The target is a TIGR03668 family PPOX class F420-dependent oxidoreductase from Actinomycetes: MPEHGRAGSRSVGDGNYSVHRRVTPEQTRQRFADARVARLATADADGRPHLVPMVFALAGDTIYSAVDAKPKRSSSLRRLANIAANPRVAVLVDHYDDDWEALWWVRADGSGRILDADEPESGDAIARLVARYSPYRARPPQGPVVAIDVARWSSWSAAGV

The starting design is an 80-residue minibinder: GKEERNRELIKEYKELKKKVAVAEKKFLKEYAIAEKAAKKSKDGLPPEKEYSKKMKAWSKMTKYLVKKAAVLAKYKRLNR

The predicted pose of the binder on its target:
Amino acid sequence: MPEHGRAGSRSVGDGNYSVHRRVTPEQTRQRFADARVARLATADADGRPHLVPMVFALAGDTIYSAVDAKPKRSSSLRRLANIAANPRVAVLVDHYDDDWEALWWVRADGSGRILDADEPESGDAIARLVARYSPYRARPPQGPVVAIDVARWSSWSAAGV
Amino acid sequence: GKEERNRELIKEYKELKKKVAVAEKKFLKEYAIAEKAAKKSKDGLPPEKEYSKKMKAWSKMTKYLVKKAAVLAKYKRLNR
Repeated sequence: MPEHGRAGSRSVGDGNYSVHRRVTPEQTRQRFADARVARLATADADGRPHLVPMVFALAGDTIYSAVDAKPKRSSSLRRLANIAANPRVAVLVDHYDDDWEALWWVRADGSGRILDADEPESGDAIARLVARYSPYRARPPQGPVVAIDVARWSSWSAAGV
Repeated sequence: GKEERNRELIKEYKELKKKVAVAEKKFLKEYAIAEKAAKKSKDGLPPEKEYSKKMKAWSKMTKYLVKKAAVLAKYKRLNR
């Protein structure tokens, strides 16, 4: 994907062609928050990368995701082990459209924490996930929660917005 | 010293490895029970009892797994 966009800002008094604006920090977080699936990058102690899709909820600058209880080839165990060994993570959401002027992505770079299900912060995270995803309403997550404290938001858009 | 810290980390790692193995066997058993029960249910979901046992076993296994990974990472940092 091309990386020619920039964060936009709004200006007053300019002509229409000059009002193309960079995405604000709040607009960047909102684009991330509205996405339904993100890609979580973790690495082990030696830096070996691991990348998986995840559903999530954003609260302020903290991203929450529940870890699925599945036995075979489960990426759930890898992300837990990786975060325990190396808390540096990245999370990407993006938008693809055949109209390449509509392309954008948002990346969160931060630090992962693993919360036990009985912690108060886990309760809040689970409530947020239940609100966003109907499968969780039927069976709320009861396992560990990954919490990601975002240190840096980065974004790009083809139209500069 | 460092030698004593390393021996304690190695001992803790081996103990956690055993706990993970035991907890994994329990989780796999409860997972299979919950999956079988889900196939018999009207909504395709495991009944509350089987679901709760599966999730309790999962939580116990993942707690030990996380502790084991953290111990190994600490050992690697001290010996870098």

The binder's two helices and connecting loop meet a mixed surface. The target offers a nonpolar helical patch at Leu77, Leu80 and Ala81, a loop carrying Ala69 and Pro71, and a more polar loop running from Arg139 to Pro144. Every structure and outcome here is a model's prediction, untested by experiment. Each candidate changes binder residues in the current lead, initially the starting design.

Binder Trp58 lies against target Asp68, Ala69, Ser76 and Leu77, while Lys63 and Lys76 form salt bridges with target Asp116 and Asp46. For tighter binding, is a candidate with Trp58 to His, Lys63 to Glu and Lys76 to Trp worth synthesizing? No, it is predicted to bind far worse. No reliable pose emerges. Shrinking the large ring and removing both positive charges could each contribute.

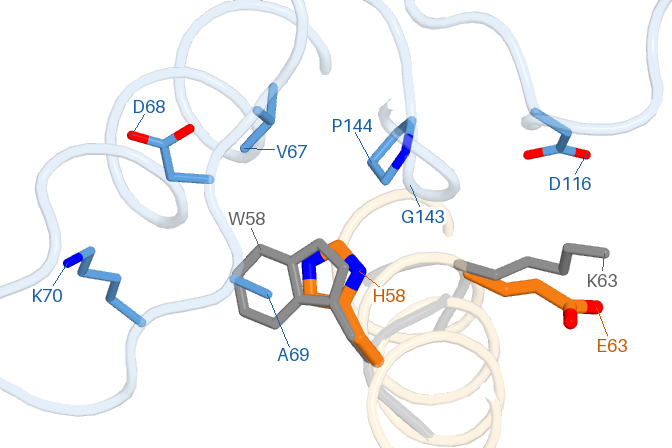
Trp58 to His and Lys63 to Glu, overlaid on the earlier pose near target Asp68, Ala69 and Asp116, with old side chains gray, new ones orange and target residues blue. Each close-up shows one of several predicted models, with close polar atoms joined by dashes; the text counts only contacts that most of the models share.

Binder Pro46 makes a backbone hydrogen bond to target Arg139, Leu65 touches target Leu77 and Ala81, and Val66 meets target Ala84 and Ile114. Do Pro46 to Val, Leu65 to Tyr and Val66 to Ile make a better binder? No, it is predicted to be comparable. Val46 and Tyr65 keep the old partners, and Ile66 trades target Ala84 for Leu80. Binder Lys63 loses its salt bridge, but the preserved packing apparently suffices.

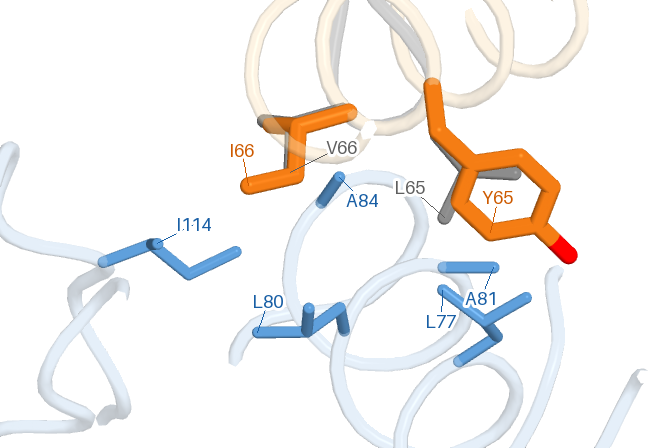
Val66 to Ile and Leu65 to Tyr beside target Leu77, Leu80, Ala81 and Ile114.

Binder Phe27 covers target Ala69, Lys70 and Pro71, Tyr31 shares that proline, Pro46 bonds to target Arg139, and Thr62 sits against target Leu80 and Pro144. How do Phe27 to Asp, Tyr31 to Leu, Pro46 to Lys and Thr62 to Phe look? Poor: predicted binding deteriorates sharply, and the binder cannot be placed with confidence. A charge replacing an aromatic ring and crowding at position 62 are both plausible causes.

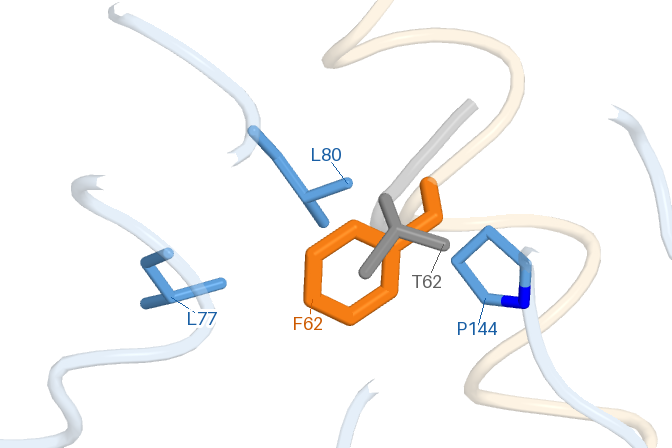
Thr62 to Phe, overlaid on the earlier pose near target Leu77, Leu80 and Pro144.

Suppose we introduce Pro46 to Gln, Trp58 to Asn, Thr62 to Glu and Leu65 to Val, replacing one partner of target Arg139 and three of the nonpolar patch. What happens? Binding is expected to weaken greatly. There is no dependable pose to inspect, but smaller or charged side chains probably cover the target's leucines poorly.

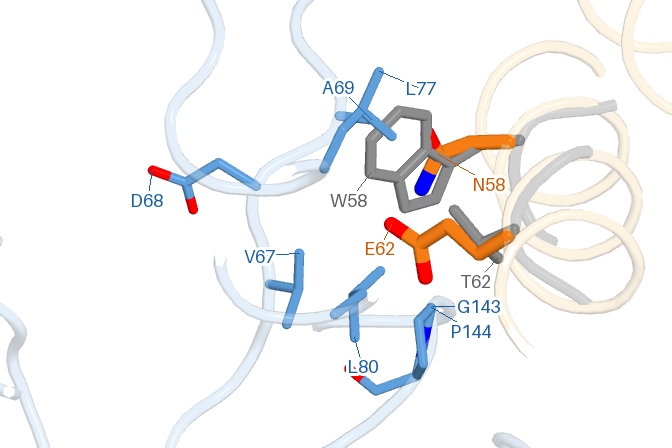
Trp58 to Asn and Thr62 to Glu, overlaid on the earlier pose near target Ala69, Leu77 and Leu80.

Binder Leu28 and Tyr31 both rest on target Pro71. Is Leu28 to Arg with Tyr31 to Ile worth making? Probably not; computed binding looks unchanged. Ile31 still reaches the proline, while Arg28 finds no lasting partner. Binder Phe27 loses some packing as Trp58 and Leu65 gain some, which may even things out.

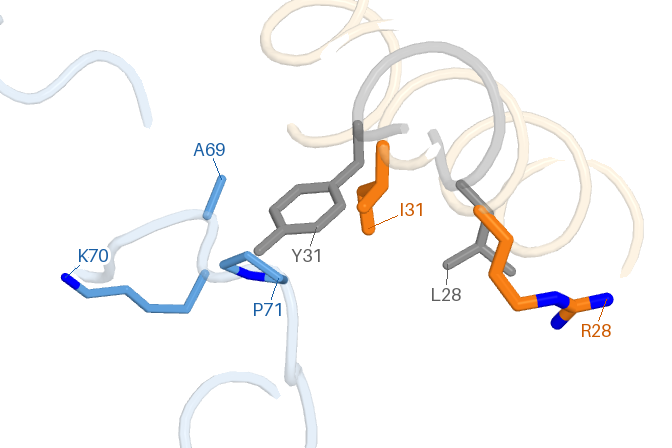
Tyr31 to Ile and Leu28 to Arg beside target Ala69, Lys70 and Pro71.

Binder Glu48 forms a salt bridge with target Arg139, Thr62 touches target Leu80 and Pro144, and Val66 meets target Ala84 and Ile114. Is the candidate with Glu48 to Phe, Thr62 to Ala and Val66 to Tyr the better binder? No, it is predicted to be far worse, with no trustworthy pose. Alanine may leave a gap, or tyrosine may be too bulky, but the three changes cannot be separated.

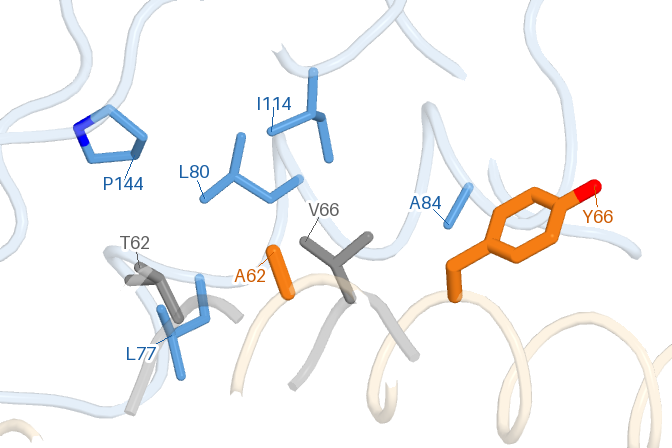
Val66 to Tyr and Thr62 to Ala near target Leu80, Ala84, Ile114 and Pro144.

Binder Lys68 has no stable contact with the target, and Ala73 rests on target Ala85. How do Lys68 to Ala and Ala73 to Gly look? Very promising: predicted binding improves greatly, and this becomes the current lead. Ala68 stays off the interface, and Gly73 only grazes target Ala45 and Ala85. Binder Trp58 gains target Pro144 and a hydrogen bond to the Gly143 backbone, while binder Lys76 reaches target Ala45. The helix may seat more closely, though neither change can be credited alone.

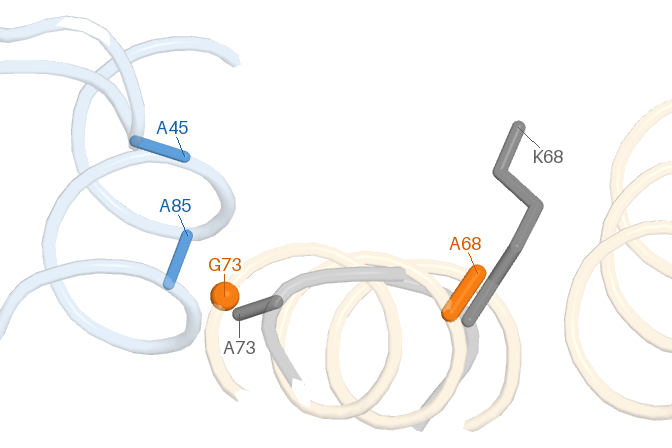
Ala73 to Gly and Lys68 to Ala, with target Ala45 and Ala85.

Suppose we make Tyr31 to Leu, beside target Pro71, and Thr62 to Ile, beside target Leu80 and Pro144. What happens to binding? It is predicted to weaken greatly. Leu31 keeps its contact, but Ile62 loses target Pro144, and binder Phe27 and Leu28 come away from their target loop. Extra bulk at 62 may shift the binder, perhaps helped by the smaller residue at 31.

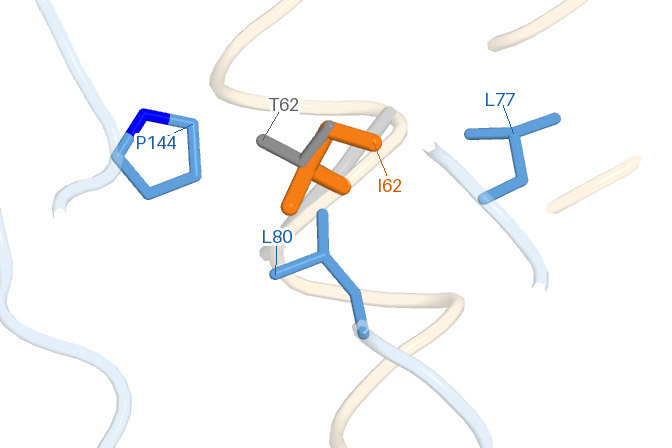
Thr62 to Ile beside target Leu77, Leu80 and Pro144.

Binder Leu45 brushes target Arg139, Tyr51 lies against it, Leu65 covers the nonpolar patch, and Lys76 meets target Ala45 and Asp46. Are Leu45 to Lys, Tyr51 to Lys, Leu65 to Phe and Lys76 to Arg worth synthesizing together? No, modelled binding is worse. Arg76 keeps the salt bridge, but Lys51 disengages, Phe65 misses target Leu80, and binder Pro46 loses its hydrogen bond. Two new positive charges probably make poor neighbours for the target's arginine.

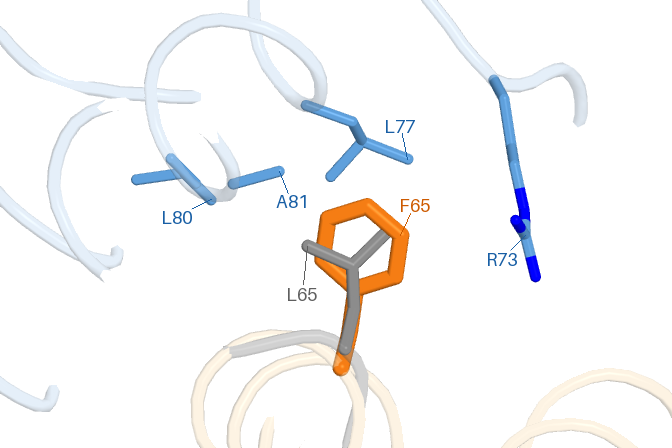
Leu65 to Phe near target Leu77, Leu80 and Ala81.

Binder Glu48 now only grazes target Arg139, Met55 touches target Ala69 and Gln142, and Gly73 skims target Ala45 and Ala85. Do Glu48 to Phe, Met55 to Gln and Gly73 to Ala give the better binder? Yes, it is predicted to be better, and all three enter the current lead. Phe48 makes only light contact, Gln55 keeps target Gln142, and Ala73 rests on target Ala85. Binder Leu45 now lies against target Arg139 and Tyr51 bonds to that residue's backbone, so a better fit along the polar loop may explain the gain.

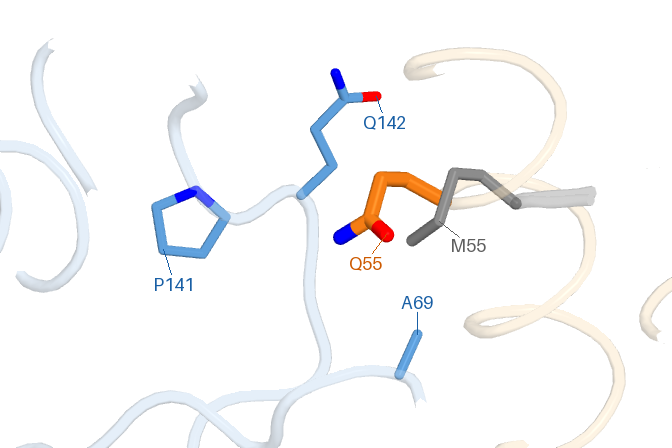
Met55 to Gln near target Ala69, Pro141 and Gln142.

Binder Trp58 now adds a hydrogen bond with the target's Val67 backbone to its packing, and Lys63 pairs with target Asp116. Suppose we introduce Trp58 to Phe and Lys63 to Tyr: what follows? Predicted binding falls steeply. Phe58 still packs widely but has no ring NH to donate a hydrogen bond, and Tyr63 hardly reaches the aspartate. Either lost polar interaction could matter.

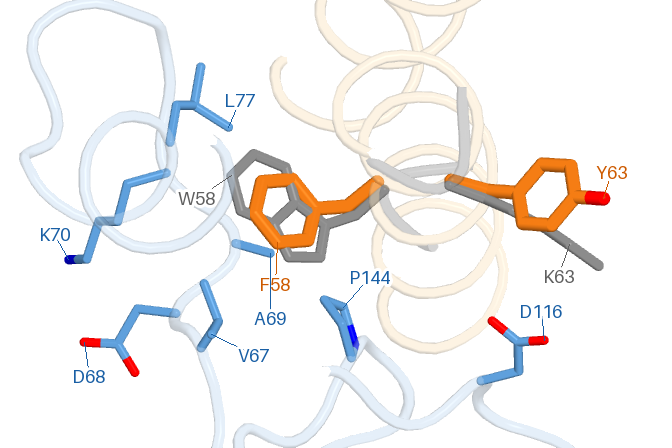
Trp58 to Phe and Lys63 to Tyr near target Val67, Ala69, Leu77 and Asp116.

Binder Phe27 spans target Ala69 through Pro71, while Pro47 just brushes target Arg139. What would Phe27 to Val and Pro47 to Leu do to binding? It is expected to weaken greatly, and no convincing pose is found. Valine may be too short to replace the ring, and losing proline may loosen the binder's loop.

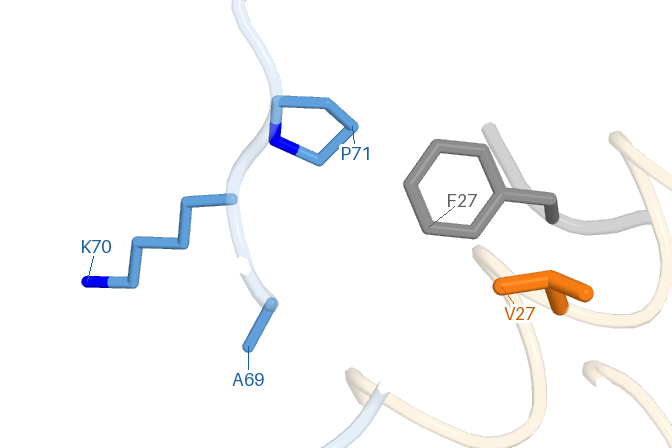
Phe27 to Val near target Ala69, Lys70 and Pro71.

Binder Val20 and Lys53 have no steady target partners, Ser52 hydrogen bonds to target Gln142, and Ala73 touches target Ala85. Is a candidate with Val20 to Glu, Ser52 to Asp, Lys53 to Ala and Ala73 to Gly worth making? Likely so: predicted binding improves, and it becomes the current lead. Asp52 keeps the bond, while Glu20 and Ala53 stay off the interface. Binder Leu65 gains target Leu80, Lys76 gains target Ala45, and Arg77 bonds to the target's Ala85 backbone. Glycine may let the helix end approach, though an earlier gain came with its removal, so the reduced positive charge could matter too.

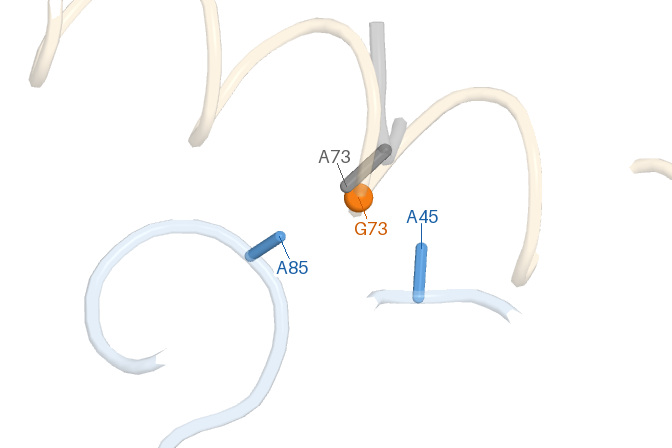
Ala73 to Gly beside target Ala45 and Ala85.

Binder Phe48 rests on target Arg139, Tyr51 bonds to the target backbone at Arg139 and Pro140, Asp52 bonds to target Gln142, and Leu65 covers the nonpolar patch. Do Phe48 to Glu, Tyr51 to Phe, Asp52 to Ser and Leu65 to Phe make a better binder? No, it is predicted to be worse. Ser52 and Phe65 keep their partners, but Glu48 scarcely reaches the arginine, and binder Val66 loses target Ala84. Phe51, lacking a hydroxyl, gives up its hydrogen bonds, a likely part of the cost.

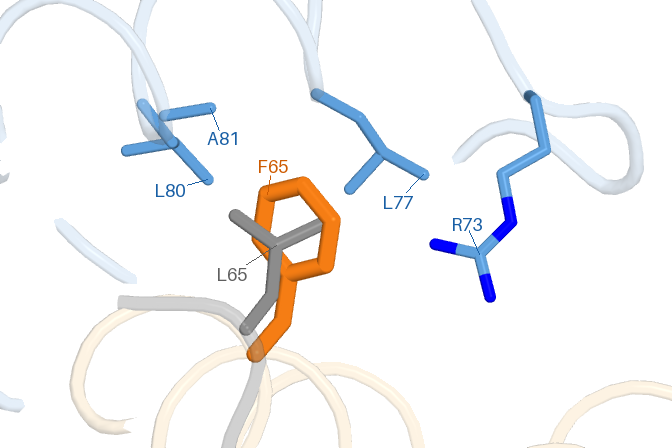
Leu65 to Phe with target Arg73, Leu77, Leu80 and Ala81.

Binder Asn6 is off the interface, Lys54 grazes target Ala69, Gln55 touches target Gln142, and Leu65 sits on the nonpolar patch. How do Asn6 to Thr, Lys54 to Met, Gln55 to Glu and Leu65 to His look? Poor: computed binding deteriorates severely. The first three leave their own contacts as they were. His65 bonds to the target's Leu77 backbone but loses Leu80, and binder Ser59 loses its bond to the target's Gln142 backbone. A polar ring probably suits this patch badly.

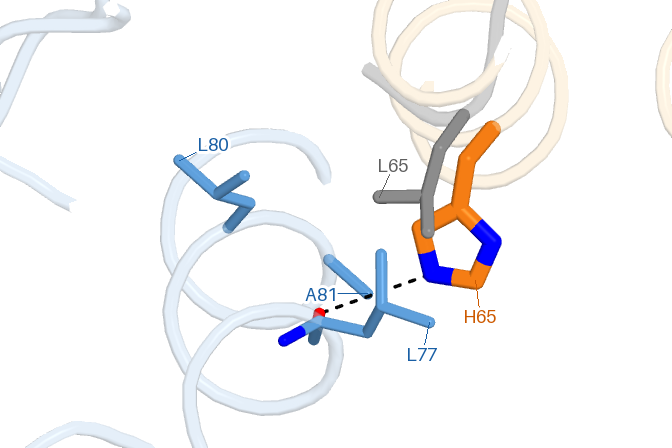
Leu65 to His beside target Leu77, Leu80 and Ala81.

Binder Leu45 and Phe48 both lie against target Arg139. Suppose we make Leu45 to His and Phe48 to Ser, with Leu65 to Phe on the nonpolar patch. What happens? Binding is predicted to weaken greatly. His45 keeps the arginine and adds a hydrogen bond, and Phe65 extends to target Arg73. However, Ser48 loses contact, binder Pro46 loses its bond, and binder Val66 and Lys76 lose packing. These losses appear to outweigh the gains.

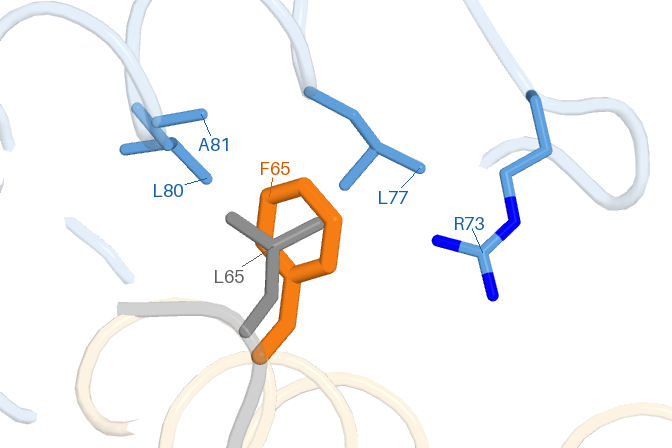
Leu65 to Phe near target Arg73, Leu77, Leu80 and Ala81.

Binder Leu28 touches target Pro71, Lys54 skims target Ala69, and Gln55 meets target Gln142. Are Leu28 to Met, Lys54 to Glu and Gln55 to Met worth synthesizing? No, predicted binding is far worse. All three keep their partners. Binder Tyr51 loses its bond to target Arg139 and gains contact with Gln142, which hardly explains so large a drop.

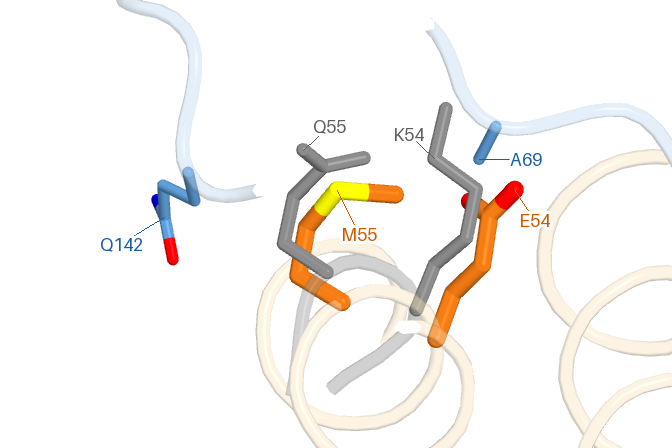
Gln55 to Met and Lys54 to Glu near target Ala69 and Gln142.

The best design overall carries Val20 to Glu, Glu48 to Phe, Ser52 to Asp, Lys53 to Ala, Met55 to Gln, Lys68 to Ala and Ala73 to Gly. Its interface is modelled with confidence, and it is predicted to bind far better than the start: GKEERNRELIKEYKELKKKEAVAEKKFLKEYAIAEKAAKKSKDGLPPFKEYDAKQKAWSKMTKYLVKAAAVLGKYKRLNR

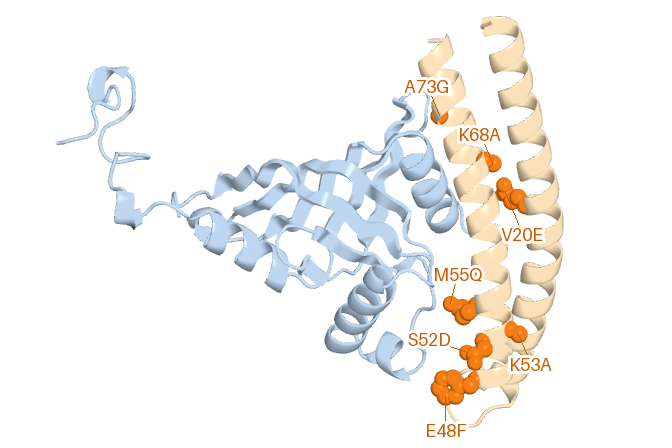
The final complex, with the target pale blue, the binder pale orange and side chains that differ from the start as orange spheres.

So what does this target want? Every candidate combines changes, so lessons about single positions are inferences. The predictions favor a binder with Phe27 over the target's Pro71 loop, and Trp58 supplying both a broad ring and a hydrogen bond donor. On the nonpolar patch they favor compact Thr62, with aliphatic side chains at 65 and 66. Tyrosine at 65 is tolerated alongside Ile66, but phenylalanine and histidine there appear only in candidates predicted to be weaker.

Around target Arg139, the predictions favor packing from binder Leu45 and Phe48, with Tyr51 bonding to the target backbone and polar residues at 52, 55 and 59 facing target Gln142. At the helix end, they favor a tiny residue at binder position 73 and a positive charge at 76 for target Asp46. They argue against shrinking the rings at 27 and 58, replacing Thr62, or bringing lysines up to target Arg139.